The binder studied here, a nanobody, covers one face of a helix on the GrdX protein from Veillonellaceae, along with the loop and strand that lead into it. All structures and binding outcomes below come from computation, not from experiment.

Target sequence: MNFRVITNNPKVYRVYAKTCLVEYQKVSYQEVLLQVRHYVQQGCRILSHPLSGSVKPGEMPYKSIMISSQAAGVVDMESELLIEQCLAVCNSFSDAGRRWPACVLDDFQYIDYTLIASAVESARSLG

Starting nanobody: EVQLVESGGGLVEAGGSLRLSCVASGLISNIIIMAWFRQVPGQEREFVSHIRVYSGNTYYADSVKGRFTISRDNAKNAMYLQMNELKPDDTAVYYCAALEPPISSGRSPSDYSFWGQGTQVTVSS

In silico complex, binder last:
């Protein structure tokens, strides 16, 4: 398949790991973004809209991003600008000390799942 | 480029305490883990502790668990190691290290891209 999902969301991993290429790590939202930037700098393209959704990054601990499976020979500048924009938005919050009840964490997992699920469905219908 | 500068090493009697500091400067926005390692001459660098920069999650080697506490001050880009109940076996050069992507467990020296010059900790009996 021409895409893979980079995520810290255990629900996305549970739903998609057997049918898609999913890179799951139990890491922060910001670490997901930095990992995606690493791949973009290697030539992967971002295939989902990482700024879509109404929940602010500082209030949502989960992020899933779809990228191309293969690195191109050059950096995709649209992807580079997009990931830098995502990181700039995130730079203003602390990831230390915030604790959420399990039920709130489940809700956040579901919200992130619905956003990435839309991207997966779109990618599958196009081929 | 990232620069790491350690301080706080010295000579202390067994049972005593020291607090090590490491200040990071330069292009630090890409660092995801900061860690302490230690090395005795003639031996490999030994993992001591790390802290994930964004989550604050910590991890400790079994040999120091309960005695050492790692912490970080985000505003100062500083990492600390509070070392209590020091033993002669803790004598070593202590190194600050920083890890950039790709994501790893951060427990091996080979995972780390940047290193400080080290600070000597000597625990006398």
């Amino acid at each position: 398949m021409n895409f893979r999902v980079i995520t810290n969301n255990p629900k996305v991993y549970r739903v998609y790991a057997k049918t898609c290429l999913v890179e799951y790590q139990k890491v922060s939202y910001q670490e997901v973004l930095l990992q995606v930037r690493h791949y973009v700098q290697q030539g992967c393209r971002i295939l989902s809209h990482p700024l879509s959704g109404s929940v602010k990054p500082g209030e949502m601990p989960y992020k899933s991003i779809m990228i191309s499976s293969q690195a191109a020979g050059v950096v995709d500048m649209e992807s580079e600008l997009l990931i830098e924009q995502c990181l700039a938005v995130c730079n203003s919050f602390s990831d230390a000390g915030r604790r959420w009840p399990a039920c709130v964490l489940d809700d956040f997992q579901y919200i992130d799942y619905t956003l990435i699920a839309s991207a997966v469905e779109s990618a599958r219908s196009l081929g | 480029e990232v620069q790491l500068v350690e301080s706080g090493g010295g000579l202390v009697e067994a049972g005593g305490s020291l607090r090590l500091s490491c200040v990071a400067s330069g292009l630090i926005s890409n660092i995801i883990i900061m860690a302490w390692f230690r090395q005795v001459p003639g031996q490999e660098r030994e993992f001591v502790s790390h802290i994930r920069v964004y989550s604050g999650n910590t991890y400790y080697a079994d040999s120091v668990k309960g005695r050492f506490t790692i912490s970080r001050d985000n505003a100062k880009n500083a990492m600390y190691l509070q070392m209590n109940e020091l033993k002669p076996d803790d004598t070593a050069v202590y190194y600050c290290a920083a890890l950039e992507p790709p994501i790893s467990s951060g427990r091996s020296p080979s995972d780390y891209s940047f290193w400080g010059q080290g600070t000597q900790v000597t625990v006398s009996s």

Numbering runs sequentially along each chain, rather than by an antibody scheme. Each variant mutates the template, meaning the best design so far.

At the start, the nanobody's N30 hydrogen-bonds to target R37, and its R52 forms a salt bridge with target E31. Binder residues I32, Y54, P101, P102 and I103 also lie along the helix.

## Variant 1: V53Y

What happens when a small CDR2 valine becomes a tyrosine?

Result: Predicted binding is greatly reduced. V53 has no consistent contact with the target, yet with tyrosine the nanobody cannot be placed reliably. No lost contact explains this, though the ring might disturb the loop between binder R52 and Y54.

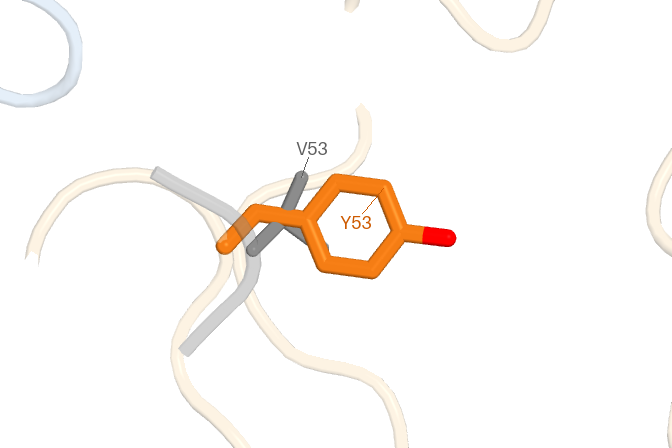
V53Y overlaid on the template's pose, with the old side chain gray and the new one orange; target residues, blue in these close-ups, are too distant to appear. The close-ups each come from a single predicted structure, whose polar contacts are dashed; a bond that most other predictions lack is treated as absent in the text.

## Variant 2: Y54H/S55A

How does CDR2 respond to a smaller ring and the loss of a neighboring hydroxyl?

Result: This is a far poorer predicted binder. Y54 rests against target Q30 and L34, while S55 grazes target S28. The variant's placement is uncertain. Histidine may cover the leucine less well, but either mutation could be responsible.

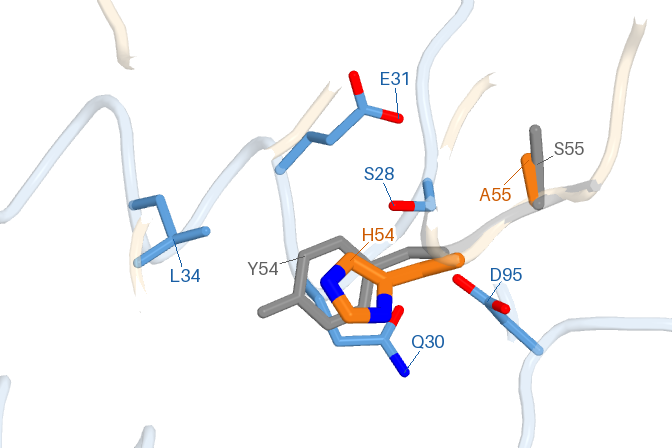
Y54H/S55A overlaid on the template's pose, with target S28, Q30, E31, L34 and D95.

## Variant 3: S29K

What does a long, positive side chain do in CDR1?

Result: Predicted binding is much weaker. S29 only brushes target L34, and the lysine variant has no dependable binding position. Repulsion from target R37 is conceivable, but the contacts do not establish a cause.

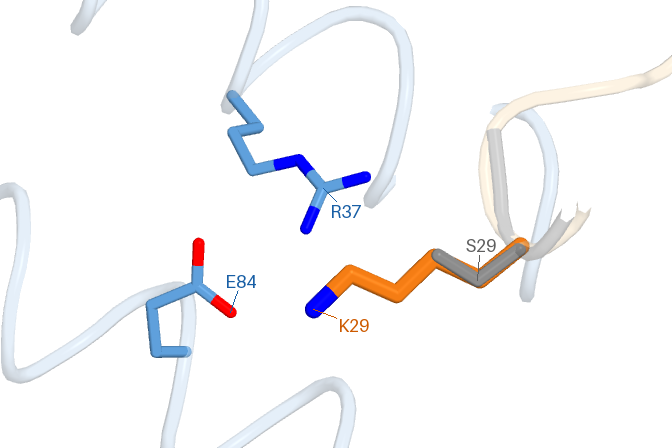
S29K overlaid on the template's pose, with target R37 and E84.

## Variant 4: N30I/S55K

How does a hydrophobic residue in CDR1 combine with a lysine in CDR2?

Result: The pair is predicted to be strongly deleterious, and no clear arrangement emerges. Isoleucine's side chain cannot reproduce the hydrogen bond from N30 to target R37. Lysine also adds length and charge beside target S28, so the blame cannot be assigned.

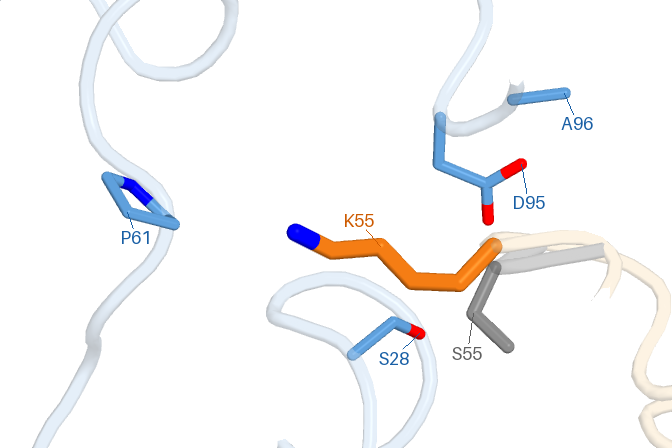
S55K overlaid on the template's pose, with target S28, P61, D95 and A96.

## Variant 5: I103T

What follows from giving CDR3 a smaller, more polar branched residue?

Result: Predicted binding is sharply reduced. I103 nestles among target Q25, V27, E31 and Q35, with a backbone hydrogen bond to Q35. With threonine the complex is poorly defined, which suggests that this spot needs nonpolar bulk.

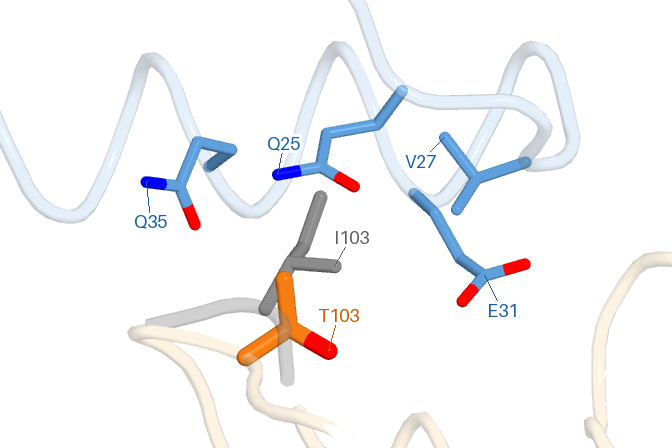
I103T overlaid on the template's pose, with target Q25, V27, E31 and Q35.

## Variant 6: I103W

And what if the same isoleucine becomes a large aromatic residue?

Result: Predicted binding is improved. Tryptophan keeps the isoleucine's contacts, including the backbone hydrogen bond, and also reaches target I6, E23, Y24 and V32. Its broad ring system probably fills more of the space between helix and strands. I103W is carried into the template.

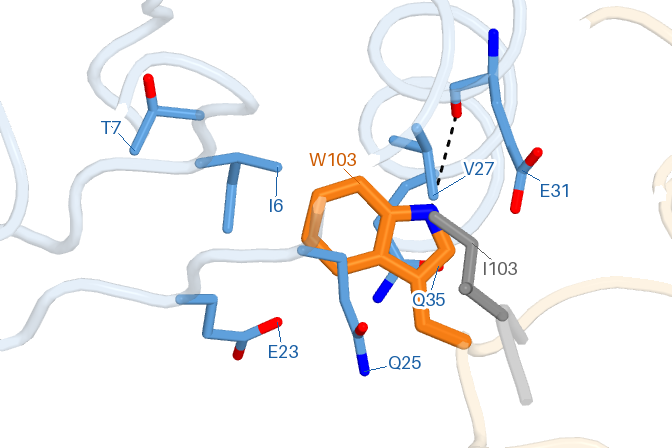
I103W with target I6, T7, E23, Q25, V27, E31 and Q35.

## Variant 7: S55G/P102R

What is the effect of a glycine in CDR2 together with an arginine in CDR3?

Result: The variant is a much poorer predicted binder, with no trustworthy placement. It gives up the serine near target S28 and the proline lying against target H38. Both mutations free the backbone, so either could loosen a binding loop.

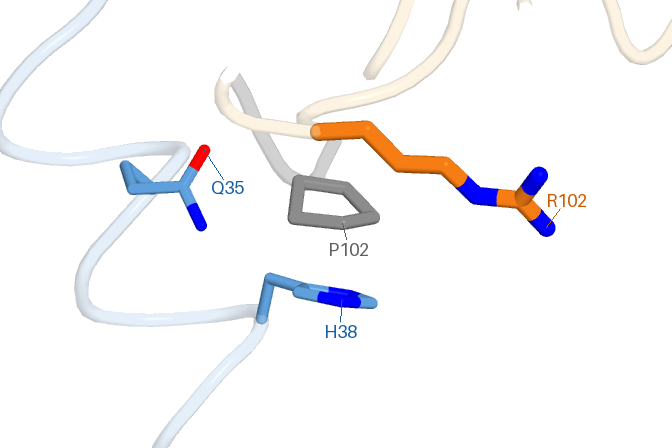
P102R with target Q35 and H38.

## Variant 8: I32L/W103F

How do two conservative hydrophobic swaps, in CDR1 and CDR3, fare together?

Result: Predicted binding is far weaker. In the template, I32 meets target E31 and L34, while W103 spans helix and strands. The variant's position is unresolved. Leucine branches differently and phenylalanine has less reach, but their effects cannot be separated.

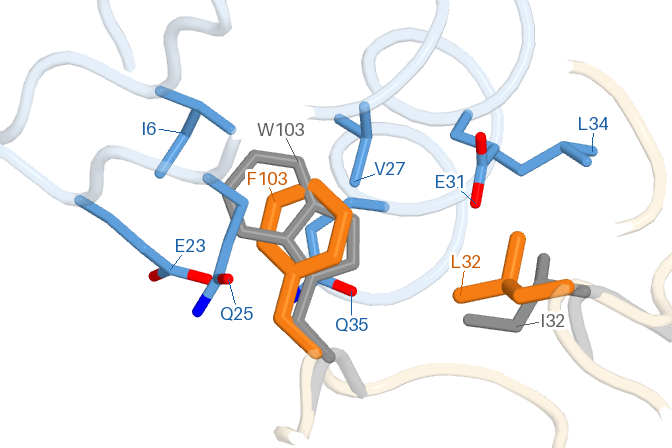
I32L/W103F with target I6, E23, Q25, V27, E31, L34 and Q35.

## Variant 9: P102T/S104R

What comes of changing the residues on both sides of the CDR3 tryptophan?

Result: This combination is predicted to be highly deleterious. P102 leans on target H38, and S104 skims target Q25, but the variant finds no convincing fit. Losing the rigid proline or adding a bulky arginine might unsettle binder W103.

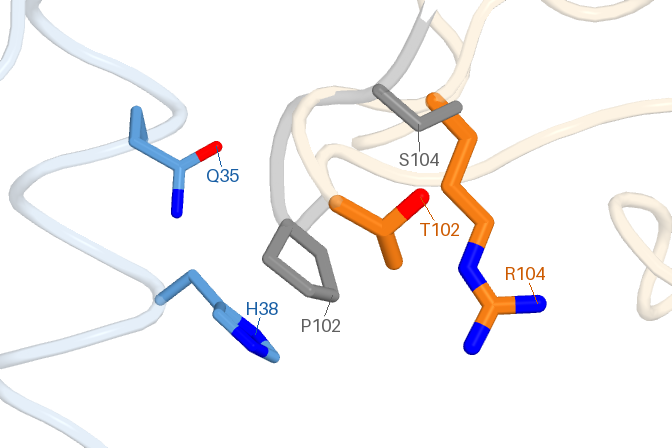
P102T/S104R with target Q35 and H38.

## Variant 10: S29H/N57T

What about a histidine in CDR1 paired with a threonine in CDR2?

Result: Predicted binding is greatly reduced, and the nanobody sits differently on the target. S29 and N57 make glancing contact with target L34 and K26, respectively, while neither replacement makes a lasting one. Such small losses hardly explain the shift.

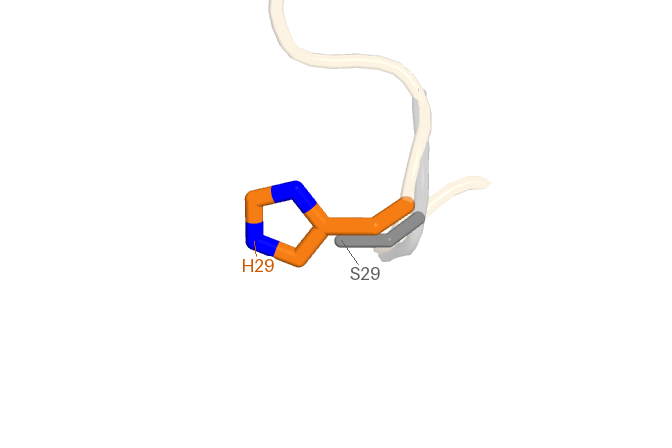
S29H with the template laid onto the new pose and no target residue near enough to draw.

## Variant 11: S29E/S104T

How does the design take a glutamate in CDR1 and an extra methyl group in CDR3?

Result: Predicted binding is weaker. Like the serine before it, E29 just brushes target L34, and it gains no salt bridge. T104 loses the faint contact with target Q25. These differences leave the cause unclear.

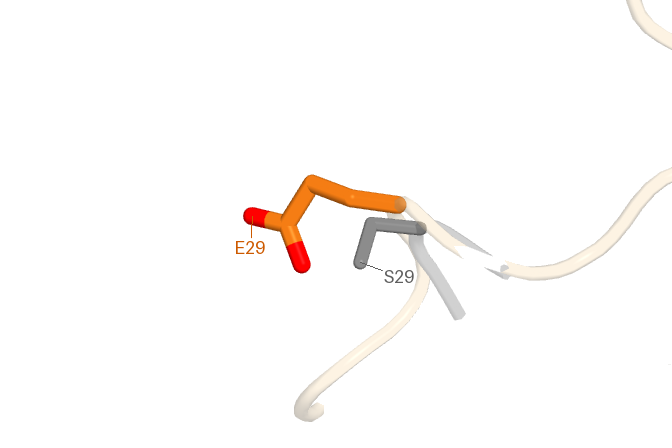
S29E, with no target residue near enough to draw.

## Variant 12: S55E/N57D

What do two acidic residues in CDR2 bring?

Result: This is a better predicted binder. Where serine only grazed target S28, E55 lies against target V27, S28 and E31 and hydrogen-bonds to both the side chain and backbone of S28. These bonds plausibly outweigh the nearby negative charge of E31.

D57 has no persistent target contact, although its contribution is not tested separately. Elsewhere, binder P101 gains contact with target Q35, and binder W103 loses contact with target E31. Both mutations join the template.

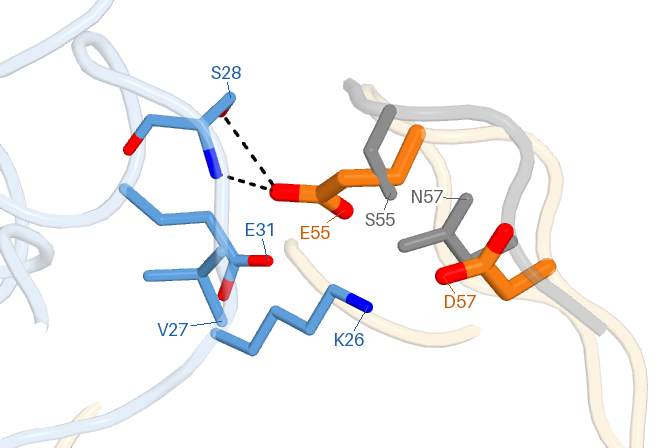
S55E/N57D with target K26, V27, S28 and E31.

## Variant 13: E55D/P102I

What happens with a shorter acid in CDR2 and an isoleucine for a CDR3 proline?

Result: Predicted binding is much weaker, and the arrangement becomes uncertain. Aspartate keeps the charge but may fall short of target S28. Isoleucine, meanwhile, removes the proline ring from beside target H38. Either could account for the decline.

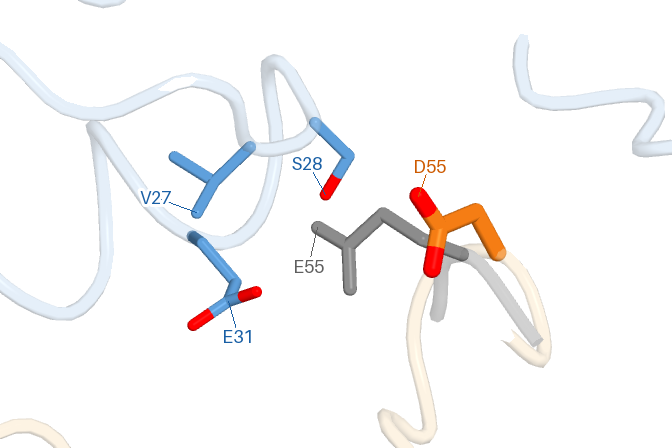
E55D overlaid on the template's pose, with target V27, S28 and E31.

## Variant 14: W103N

How does a small amide compare with the tryptophan in CDR3?

Result: The mutation is predicted to be severely deleterious, leaving no reliable model of the complex. Asparagine presumably cannot cover the surface from target I6 and Y24 across to V32 and Q35. As with threonine, a small polar residue seems ill suited here.

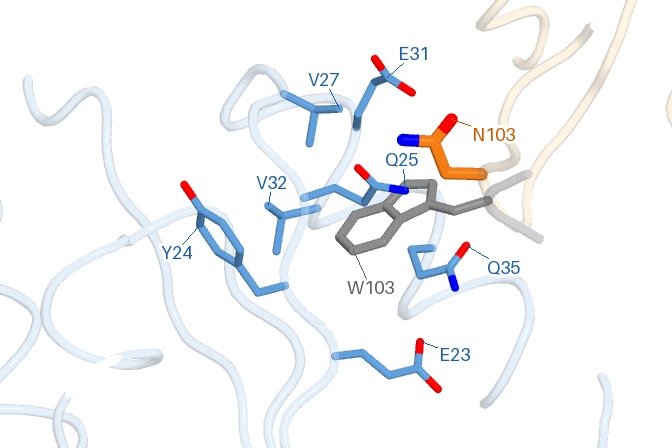
W103N overlaid on the template's pose, with target E23, Y24, Q25, V27, E31, V32 and Q35.

## Variant 15: E55F

What if the CDR2 glutamate gives way to an uncharged aromatic ring?

Result: The variant is a far poorer predicted binder and has no settled position. Phenylalanine removes the like charge near target E31, but its side chain cannot hydrogen-bond to target S28. Those bonds appear to matter more than the repulsion.

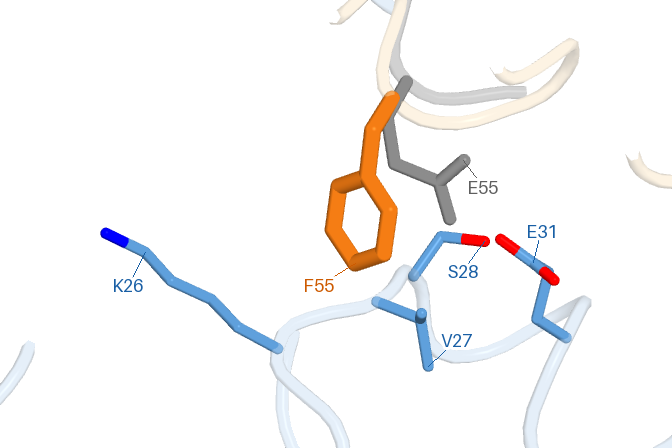
E55F overlaid on the template's pose, with target K26, V27, S28 and E31.

## Variant 16: E55H

And how does a polar ring behave at that position?

Result: Predicted binding is markedly reduced. Histidine keeps contact only with target V27, losing the hydrogen bonds to target S28. Binder W103 also loses touch with target E23 and Y24. Being able to hydrogen-bond is apparently not enough without glutamate's reach, shape or charge.

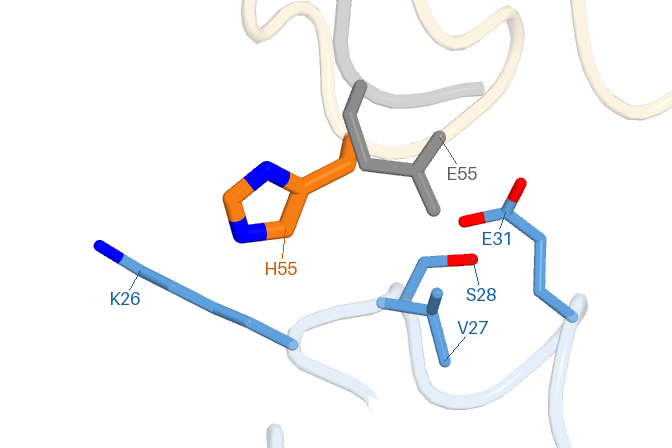
E55H with target K26, V27, S28 and E31.

## The overall best design

Variant 12, carrying S55E/N57D/I103W, is the best design. Its predicted binding is far stronger than that of the starting nanobody, and its interface is modelled with confidence.

Final sequence: EVQLVESGGGLVEAGGSLRLSCVASGLISNIIIMAWFRQVPGQEREFVSHIRVYEGDTYYADSVKGRFTISRDNAKNAMYLQMNELKPDDTAVYYCAALEPPWSSGRSPSDYSFWGQGTQVTVSS

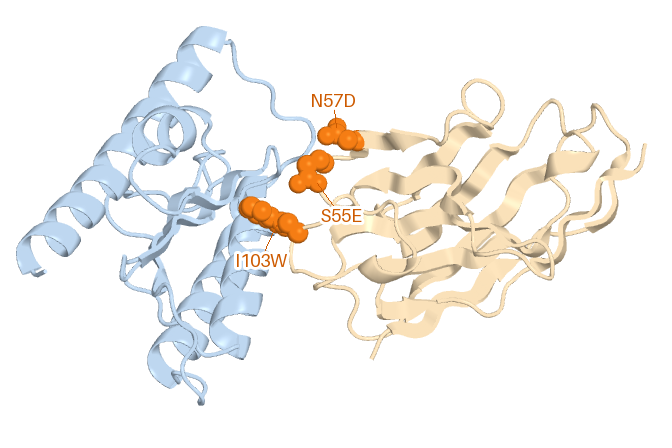
The final complex, with the target pale blue, the binder pale orange and the side chains that differ from the start as orange spheres.

## What this target wants

The predictions favor a large aromatic side chain at binder position 103, specifically tryptophan, bridging target I6 and E23 to Q25 on the strands and V32 and Q35 on the helix. At binder position 55 they favor glutamate, which hydrogen-bonds to target S28 and is carried together with D57.

The rest of the modelled interface follows the helix. Binder N30 offers a hydrogen-bonding amide to target R37, and R52 a positive charge to target E31. Binder I32 and Y54 supply nonpolar and aromatic surface against target E31, Q30 and L34, while prolines 101 and 102 together cover target L34, Q35 and H38. None of these is mutated alone, so their individual importance is inferred.

The predictions argue against small polar residues at 103, phenylalanine or histidine at 55, tyrosine at 53 and lysine at 29. Every variant that replaces binder P102 or S29 has weaker predicted binding, although most carry a second mutation. Even positions with little target contact should be changed with care.